# Designing a minibinder against the flagellar chaperone FliS

A binder for this site on FliS, a flagellar secretion chaperone from Neisseriales, has to suit two kinds of surface at once. Helices rich in leucine, isoleucine and valine form a nonpolar patch, and beside it lie charged and polar side chains. Covering the patch calls for hydrocarbon of matching shape, while any polar group taken out of water needs a new partner.

Target sequence: MGINRQLQQFQRAYQDDVLQTKVLGASPVELIVLLYEGAIEALEQAQKAIGDGNIPLKGKMVNKASDIIEGLRAALDFERGGDLSPRLNELYVFANQQISLGHITNDASVLQQVIDLLRELLSGWQQLARDESARRGQGIPHA

Starting design, a helical minibinder of 65 residues: MKLKKKILEKIKEKSKENSPEAILLFLLFYVYSDDEDDVEYAMKFFEEDGPEDVRKLIKYIKKKR

Predicted complex (target, then binder):
């Protein structure tokens, strides 16, 4: 086993441990941020797969993004008191419809429309996560 | 090992509260696990003994495939 493989194995184990620890300590909003990032990355990989003619990878990445968005939609049905829930639900339904369209038509630009929508929503979740973190850092946490 | 079990136990804990956190945690495990055998195990585990919302999501995922 070469020294470069040993370094790669060490770096992977370290990164995996840090990522999993972050997930266990994450607030619900922080979990949503991670999921948005995962969906965007999957769609970007689907776009690359379209360009490469890699049909199996395209299908895998489209399904991954669609599963994430459906799970986010299901989480809305679970969340109470959100005035945004019906609007987010409509946006998630639209996003999944467009993912399916981009997949069926093999059209990376349709997938880009979904990526752009998710990035805009992600910025809102990231701001909320920052606001929650700042509030915890300003004083004694309480409801 | 132990970290995967901790994530699974947290999903169970949040499920008792009927919390969307359980769905979010399951999704993260599903998305970011680099071991398909671990994903398959978790899907089977929560499909049989998991919270209703997670079971519904797993059925959706399997139905699309």
């Amino acid at each position: 086993m070469g020294i470069n493989r040993q370094l790669q194995q060490f770096q992977r184990a370290y990164q995996d441990d840090v990522l999993q620890t972050k997930v266990l300590g994450a607030s619900p909003v922080e979990l949503i941020v991670l999921l948005y990032e995962g969906a965007i990355e999957a769609l970007e990989q689907a776009q690359k797969a379209i360009g490469d003619g890699n049909i199996p990878l395209k299908g895998k990445m489209v399904n991954k993004a669609s599963d994430i968005i459906e799970g986010l939609r299901a989480a809305l049905d679970f969340e109470r008191g959100g005035d945004l829930s019906p609007r987010l639900n409509e946006l998630y339904v639209f996003a999944n419809q467009q993912i399916s369209l981009g997949h069926i038509t093999n059209d990376a630009s349709v997938l880009q429309q979904v990526i752009d929508l998710l990035r805009e929503l992600l910025s809102g979740w990231q701001q909320l996560a920052r606001d929650e973190s700042a509030r915890r850092g300003q004083g004694i946490p309480h409801a | 090992m132990k970290l995967k079990k901790k994530i699974l136990e947290k999903i169970k804990e949040k499920s008792k509260e009927n919390s969307p956190e359980a769905i979010l945690l399951f999704l993260l495990f599903y998305v970011y696990s680099d071991d398909e055998d671990d994903v398959e195990y978790a899907m089977k585990f929560f499909e049989e003994d998991g919270p209703e919302d997670v079971r519904k999501l797993i059925k959706y995922i399997k139905k699309k495939r």

All structures and outcomes here are computed predictions, untested by experiment. Each trial makes replacements in the parent, the best design so far. Residues of FliS are always marked as the target's, and all others belong to the binder.

Trial 1. P20L and L24N, placed in the parent, are predicted to be unfavorable to binding. In the parent, loop residue P20 touches target A75, and L24 on helix 2 nestles among target P28, L31, I32, L35 and A75. The variant has no reliable bound position. Asparagine probably finds few hydrogen-bond partners in that nonpolar hollow, though losing the rigid proline may also matter.

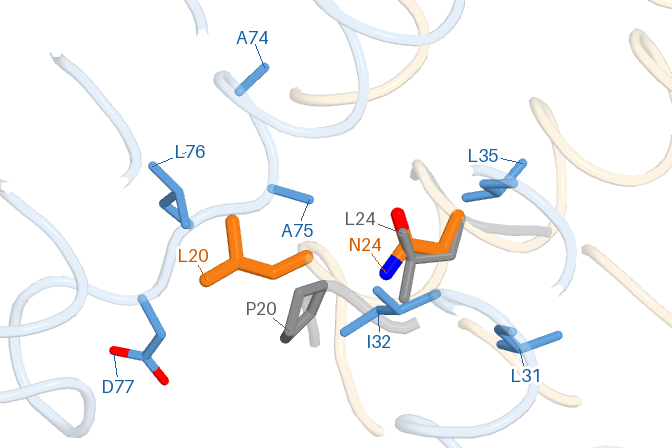
L24N and P20L, with old side chains in gray, new ones in orange, and target residues including L31, I32, L35 and A75 in blue. Only one of the repeated predictions is pictured each time, with dashes for its possible hydrogen bonds; the description keeps to bonds found in a majority of the models.

Trial 2. Following I23T and L27F, the target is expected to be bound worse than by the parent. Both positions lie on helix 2, where I23 covers target G71, A74 and A75, and L27 meets target L35 and G71. Glycine lets a neighboring helix come close, so phenylalanine may be too bulky, while threonine offers less nonpolar surface. The variant's placement is too uncertain to confirm either idea.

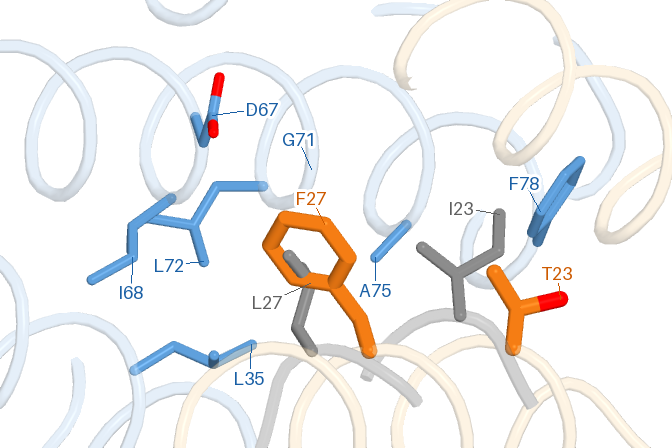
L27F and I23T near target L35, G71, L72 and A75.

Trial 3. The L27K, K64L variant is modelled as a far weaker binder, with no settled position on the target. K64 on helix 4 only grazes target N63, S66 and D67 in the parent. Suspicion therefore falls more on position 27, where lysine would bury a charge against target L35 and G71.

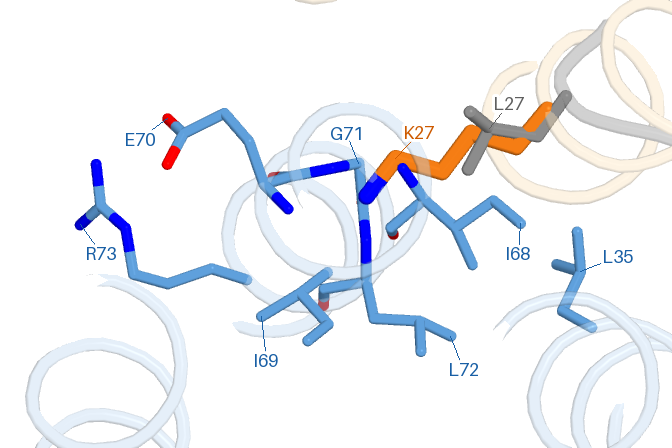
L27K, laid onto the parent's pose, near target L35, I68, G71 and L72.

Trial 4. Under Y32T and Y60R, predicted binding is impaired. In the parent, Y32 on helix 2 hydrogen-bonds to the backbone of target L34, and Y60 on helix 4 rests against target E70. The new contacts are uncertain, but threonine is probably too short to keep that bond. Any attraction between arginine and the glutamate appears insufficient to compensate.

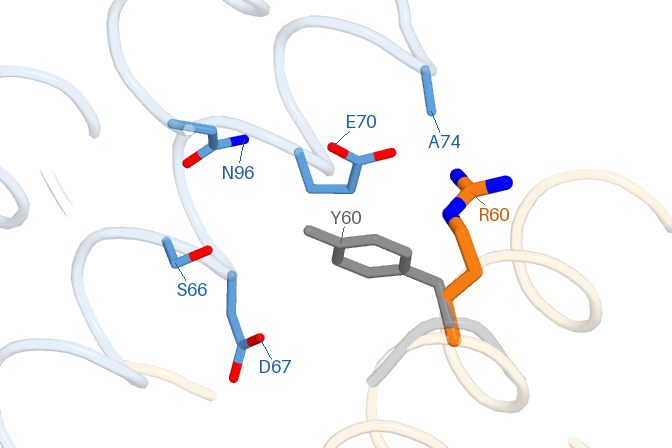
Y60R near target S66, D67 and E70.

Trial 5. For predicted binding, N18L with Y32K is very harmful, and no dependable complex emerges. Loop residue N18 has no lasting contact to lose, whereas lysine at 32 removes the ring that holds a hydroxyl against the backbone of target L34. As in trial 4, losing this tyrosine is a plausible cause, though it is not tested alone.

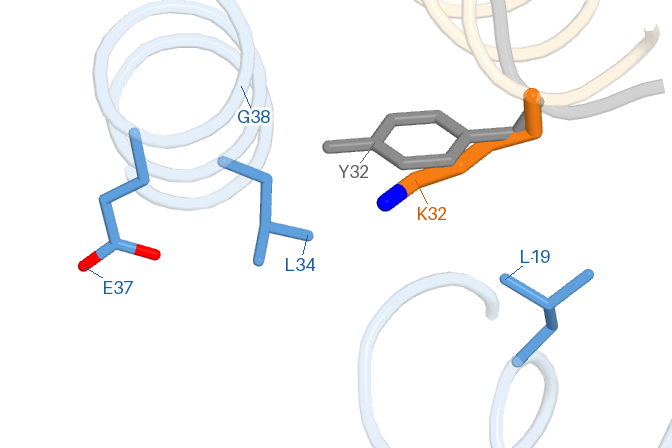
Y32K near target L19, L34, E37 and G38.

Trial 6. N18S and L57A, placed in the parent, seem unfavorable to modelled binding. Position 18 makes no stable contact in the parent, but L57 on helix 4 lies across target E70 and G71. Alanine may leave that surface uncovered, although the variant cannot be placed well enough to show it.

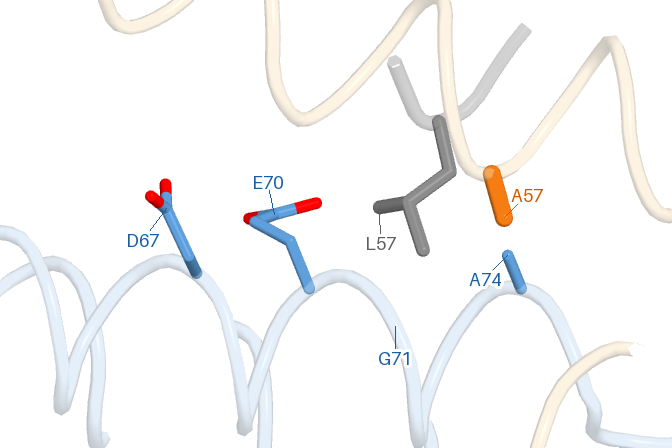
L57A near target D67, E70, G71 and A74.

Trial 7. Following K10W and I23Y, the target is predicted to be bound far worse, and the arrangement of the complex becomes unclear. The parent's K10, on helix 1, touches target L24 and hydrogen-bonds to its backbone, while I23 sits over target G71, A74 and A75. Either large ring could hold the proteins apart.

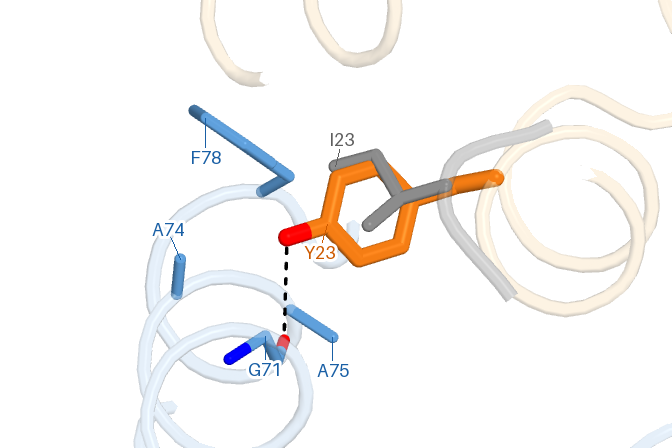
I23Y near target G71, A74, A75 and F78.

Trial 8. The I7Q, V31E variant is computed to be a weaker binder, without a trustworthy bound structure. In the parent, I7 on helix 1 touches target L24, and V31 on helix 2 meets target K64 and I68. Both replacements put polar groups at hydrocarbon contacts. Glutamate might pair with target K64, but burying it beside target I68 may cost more.

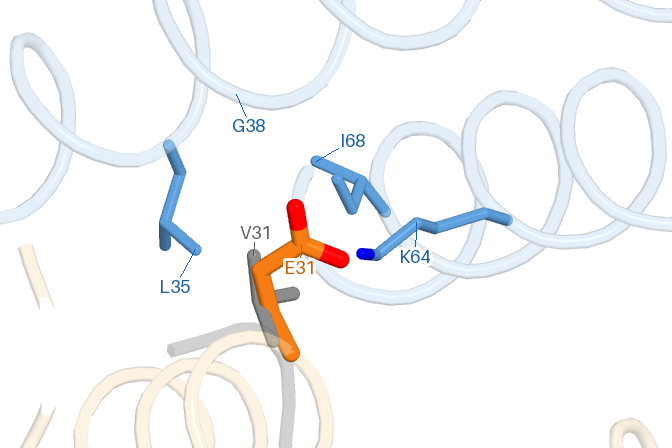
V31E near target L35, G38, K64 and I68.

Trial 9. Under S19N and L27Y, predicted binding is severely impaired, and the variant finds no clear seat. Loop residue S19 has no regular partner on the target. Tyrosine joins phenylalanine and lysine among losing variants at 27, which suggests that the space by target L35 and G71 suits a moderate aliphatic side chain.

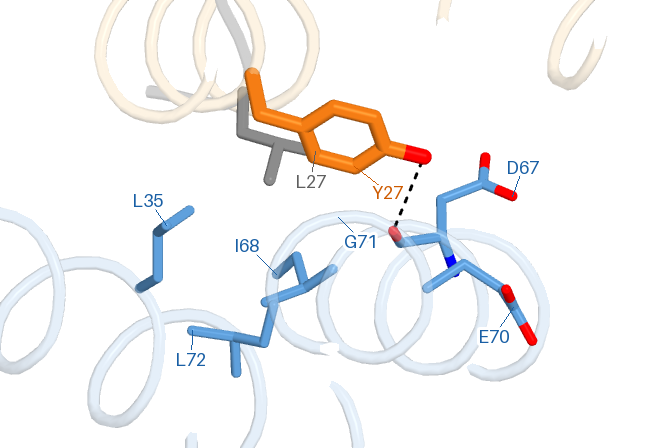
L27Y near target L35, D67, I68 and G71.

Trial 10. For predicted binding, K10R with P20E is largely inconsequential, and the parent stays. Arginine still touches target L24, though without the backbone hydrogen bond, and glutamate keeps proline's contact with target A75. Elsewhere L25 gains target V23, and E21 loses target L31. Proline thus seems dispensable, pointing to L24N as the likelier cause in trial 1.

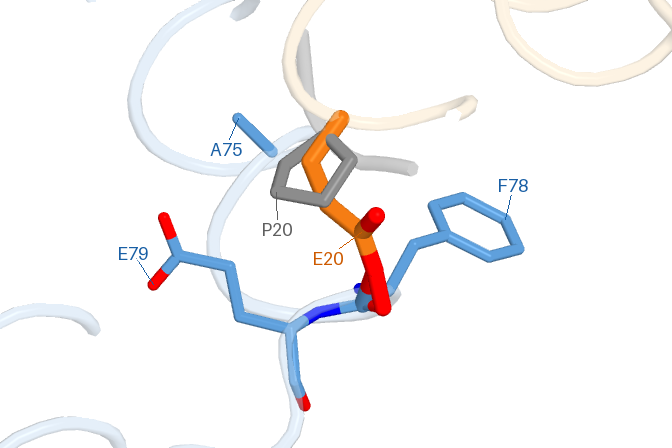
P20E near target A75, F78 and E79.

Trial 11. L3H and K6G seem to make little difference to computed binding, and are not kept. L3 in the N-terminal loop touches target Q20 and L24, and K6 on helix 1 also touches target L24. Neither new residue holds a contact, and K10 loses its hydrogen bond, so these peripheral interactions probably contribute little.

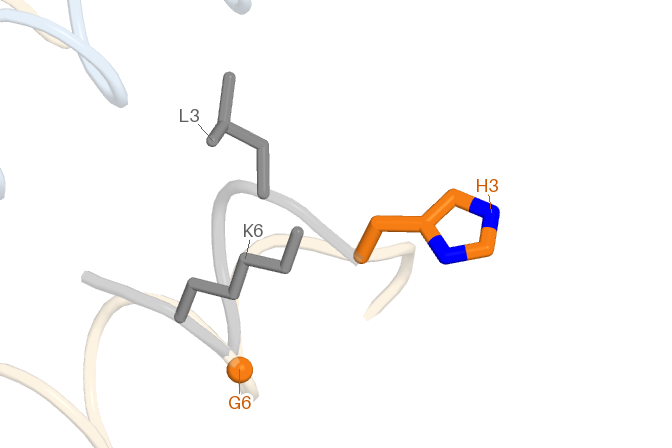
L3H and K6G, with the parent laid onto the variant's pose and no target residue near enough to draw.

Trial 12. Following K6L and Y60N, the target is expected to be bound worse, in a geometry that remains unresolved. Trial 11 suggests that the contact of K6 with target L24 is expendable. The likelier cause is therefore at 60, where a small amide replaces the broad ring lying against target E70.

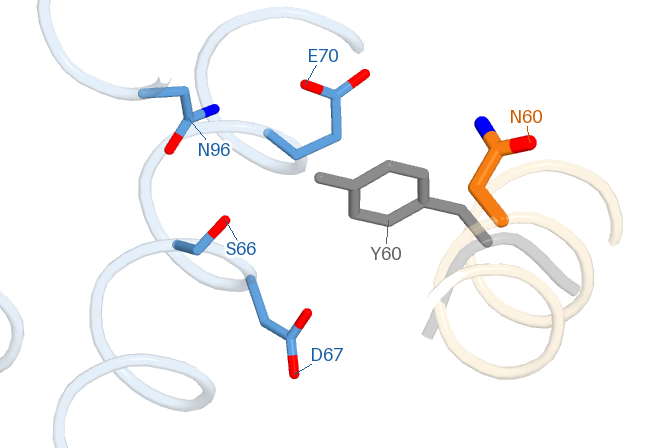
Y60N near target S66, D67, E70 and N96.

Trial 13. The L3F, L25Y variant is modelled as a stronger binder and becomes the parent. Phenylalanine at 3 keeps target Q20 and trades target L24 for target L19. Tyrosine at 25, on helix 2, keeps target L31 and adds target V23. Meanwhile E21 shifts from target L31 to target P28, and K10 loses its hydrogen bond. The rings may cover the nonpolar patch more fully, but their contributions cannot be separated.

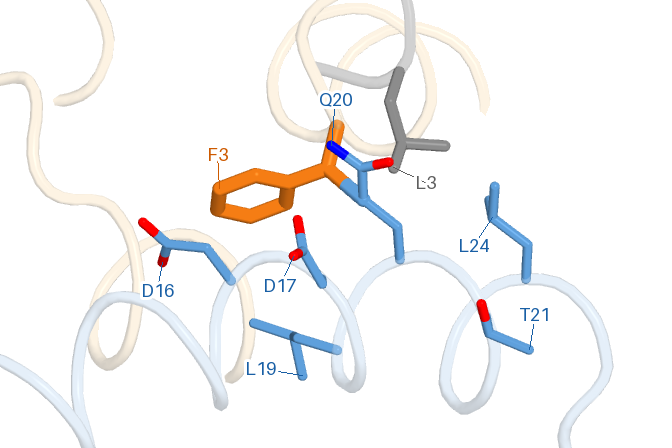
L3F near target D16, L19, Q20 and L24.

Trial 14. Under K4S and K64R, predicted binding is improved, and both are carried forward. Loop position 4 has no persistent contact before or after. In this parent K64 already hydrogen-bonds to target N63 and forms a salt bridge with target D67, and arginine does the same, so the direct contacts do not explain the gain. Elsewhere I11 reaches target V23, Y25 swaps its packing there for a backbone hydrogen bond, L28 leaves that valine, and K6 leaves target L24.

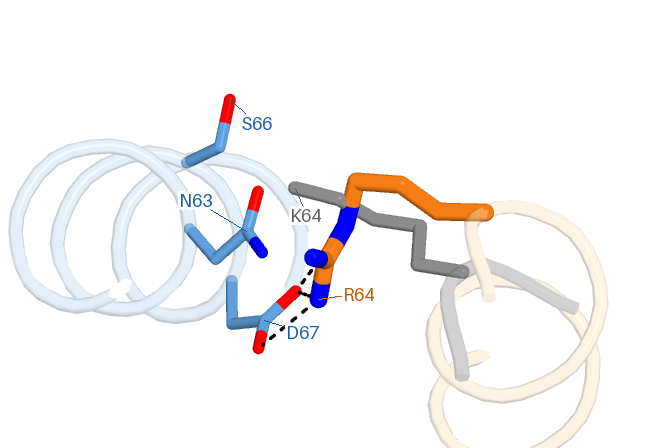
K64R near target N63, S66 and D67.

Trial 15. For predicted binding, I7L with L57H is harmful. Where I7 only brushes target Q20, leucine touches target V23 and L24. Histidine at 57 keeps target E70 and G71, and adds contact with target D67 and a hydrogen bond to its backbone. The N-terminus also gains contacts, but I11 and Y25 lose their hold on target V23, which may outweigh the additions.

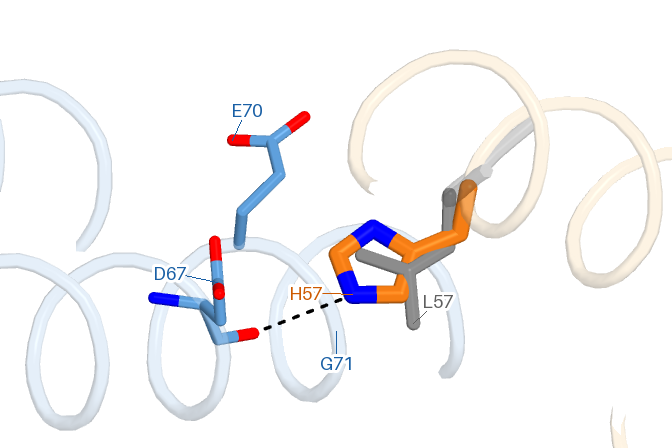
L57H near target D67, E70 and G71.

Trial 16. V31A and L57H are predicted to be highly favorable to binding, and the variant becomes the parent. Alanine keeps valine's contact with target I68 and its main-chain hydrogen bond to target K64, while histidine repeats its contacts from trial 15. Y32 now touches target G38, although I23 leaves target A75 and Y25 loses its hydrogen bond. The smaller alanine may let helix 2 settle closer. Since L57H appears in both a loss and a gain, the accompanying replacement evidently matters.

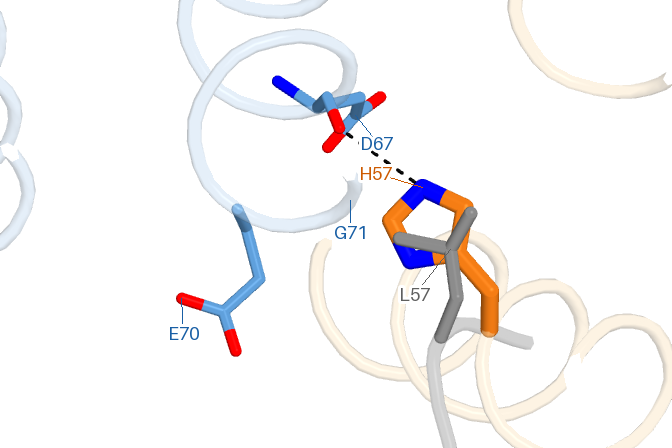
L57H beside target D67, E70 and G71.

Trial 17. Following E21M and L24W, the target is predicted to be bound far worse. Methionine at 21, on helix 2, touches target P28 as glutamate does. Tryptophan keeps target L31, I32 and L35, leaves target P28, and reaches target L72 and A75, while I11 loses target V23. Despite its wider reach, the large ring probably overfills the hollow that leucine fits.

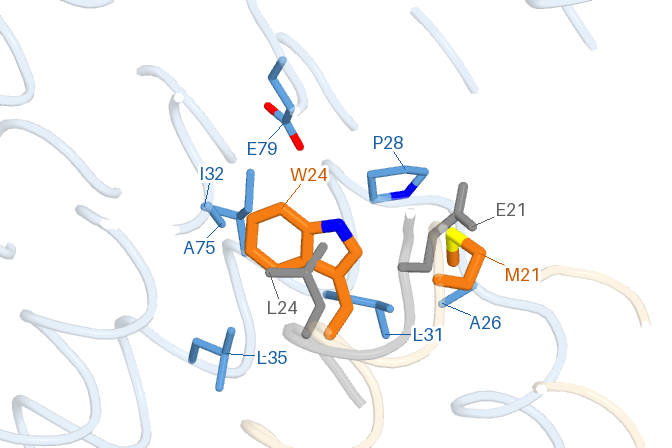
L24W and E21M near target P28, L31, I32, L35 and A75.

Trial 18. The I11L, Y60M variant is computed to be a weaker binder. Position 11, on helix 1, moves from target V23 to target L24, and methionine at 60 keeps target E70 but loses target D67. Some contacts form elsewhere, but M1 and F3 leave target L19, and binder L24 leaves target L35. As in trials 4 and 12, the flat ring at 60 may be hard to replace.

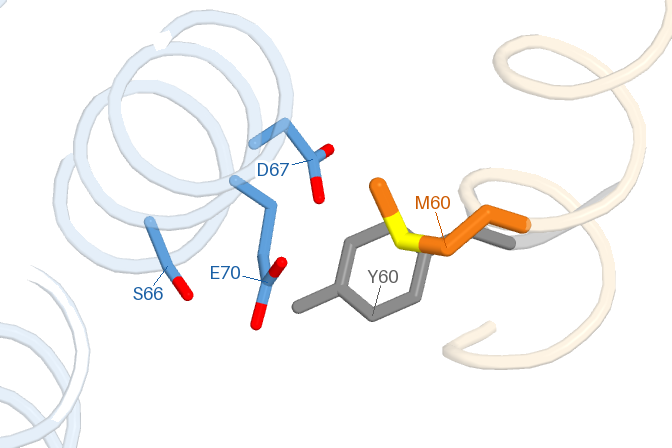
Y60M near target S66, D67 and E70.

Trial 19. Under L28Q and I61E, predicted binding is greatly impaired. L28 on helix 2 lies against target V23, L34 and L35. Glutamine exchanges target L34 for target L31 and bonds to its backbone, yet remains in nonpolar surroundings. On helix 4, glutamate replaces isoleucine's contact with target D67 by a nearby like charge, and H57 loses its hydrogen bond. Both amide burial and repulsion could contribute.

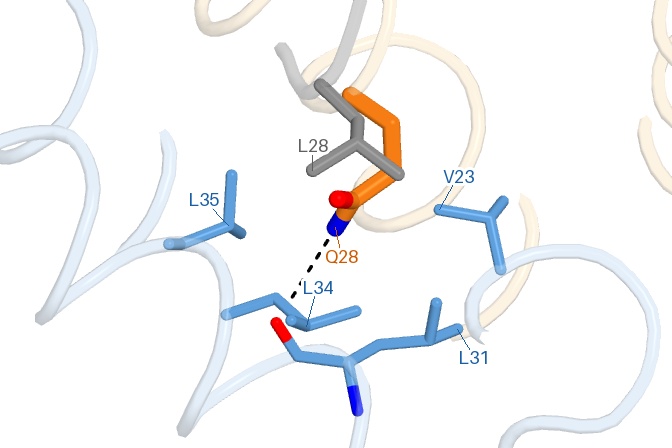
L28Q near target V23, L31, L34 and L35.

The best design is that of trial 16. It carries L3F, K4S, L25Y, V31A, L57H and K64R, has a confidently modelled interface, and is predicted to bind far better than the starting design.

Final sequence: MKFSKKILEKIKEKSKENSPEAILYFLLFYAYSDDEDDVEYAMKFFEEDGPEDVRKHIKYIKKRR

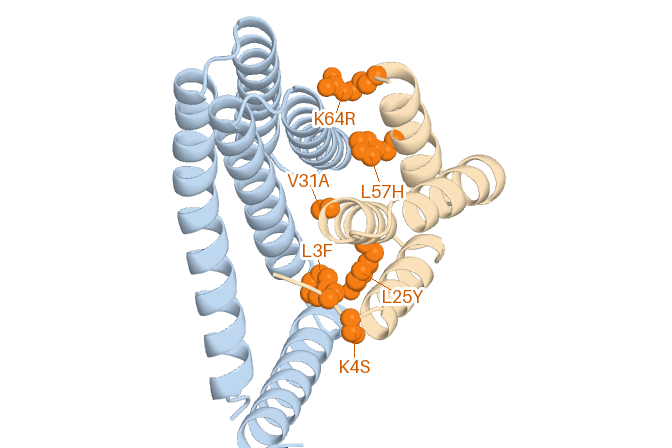
The final complex, with the target pale blue, the binder pale orange, and side chains that differ from the start as orange spheres.

The predictions favor a binder whose helix 2 lays moderate aliphatic side chains on the nonpolar patch around target L31, I32, L34, L35 and G71. Leucine suits positions 24, 27 and 28, alanine at 31 fits beside target I68, and tyrosine at 32 reaches the target's backbone. Aromatic residues at 3 and 25 are favored together at the edge of the patch, while positions 6 and 20 seem more permissive.

On helix 4, the predictions favor side chains that complement target D67 and E70: histidine at 57 when paired with alanine at 31, tyrosine at 60, uncharged isoleucine at 61 and positive arginine at 64. They disfavor polar groups at 24, 27 and 28, large rings at 23, 24 and 27, acids at 31 and 61, and the loss of tyrosine at 32 or 60. Because every trial changes two residues, each single-position preference remains an inference.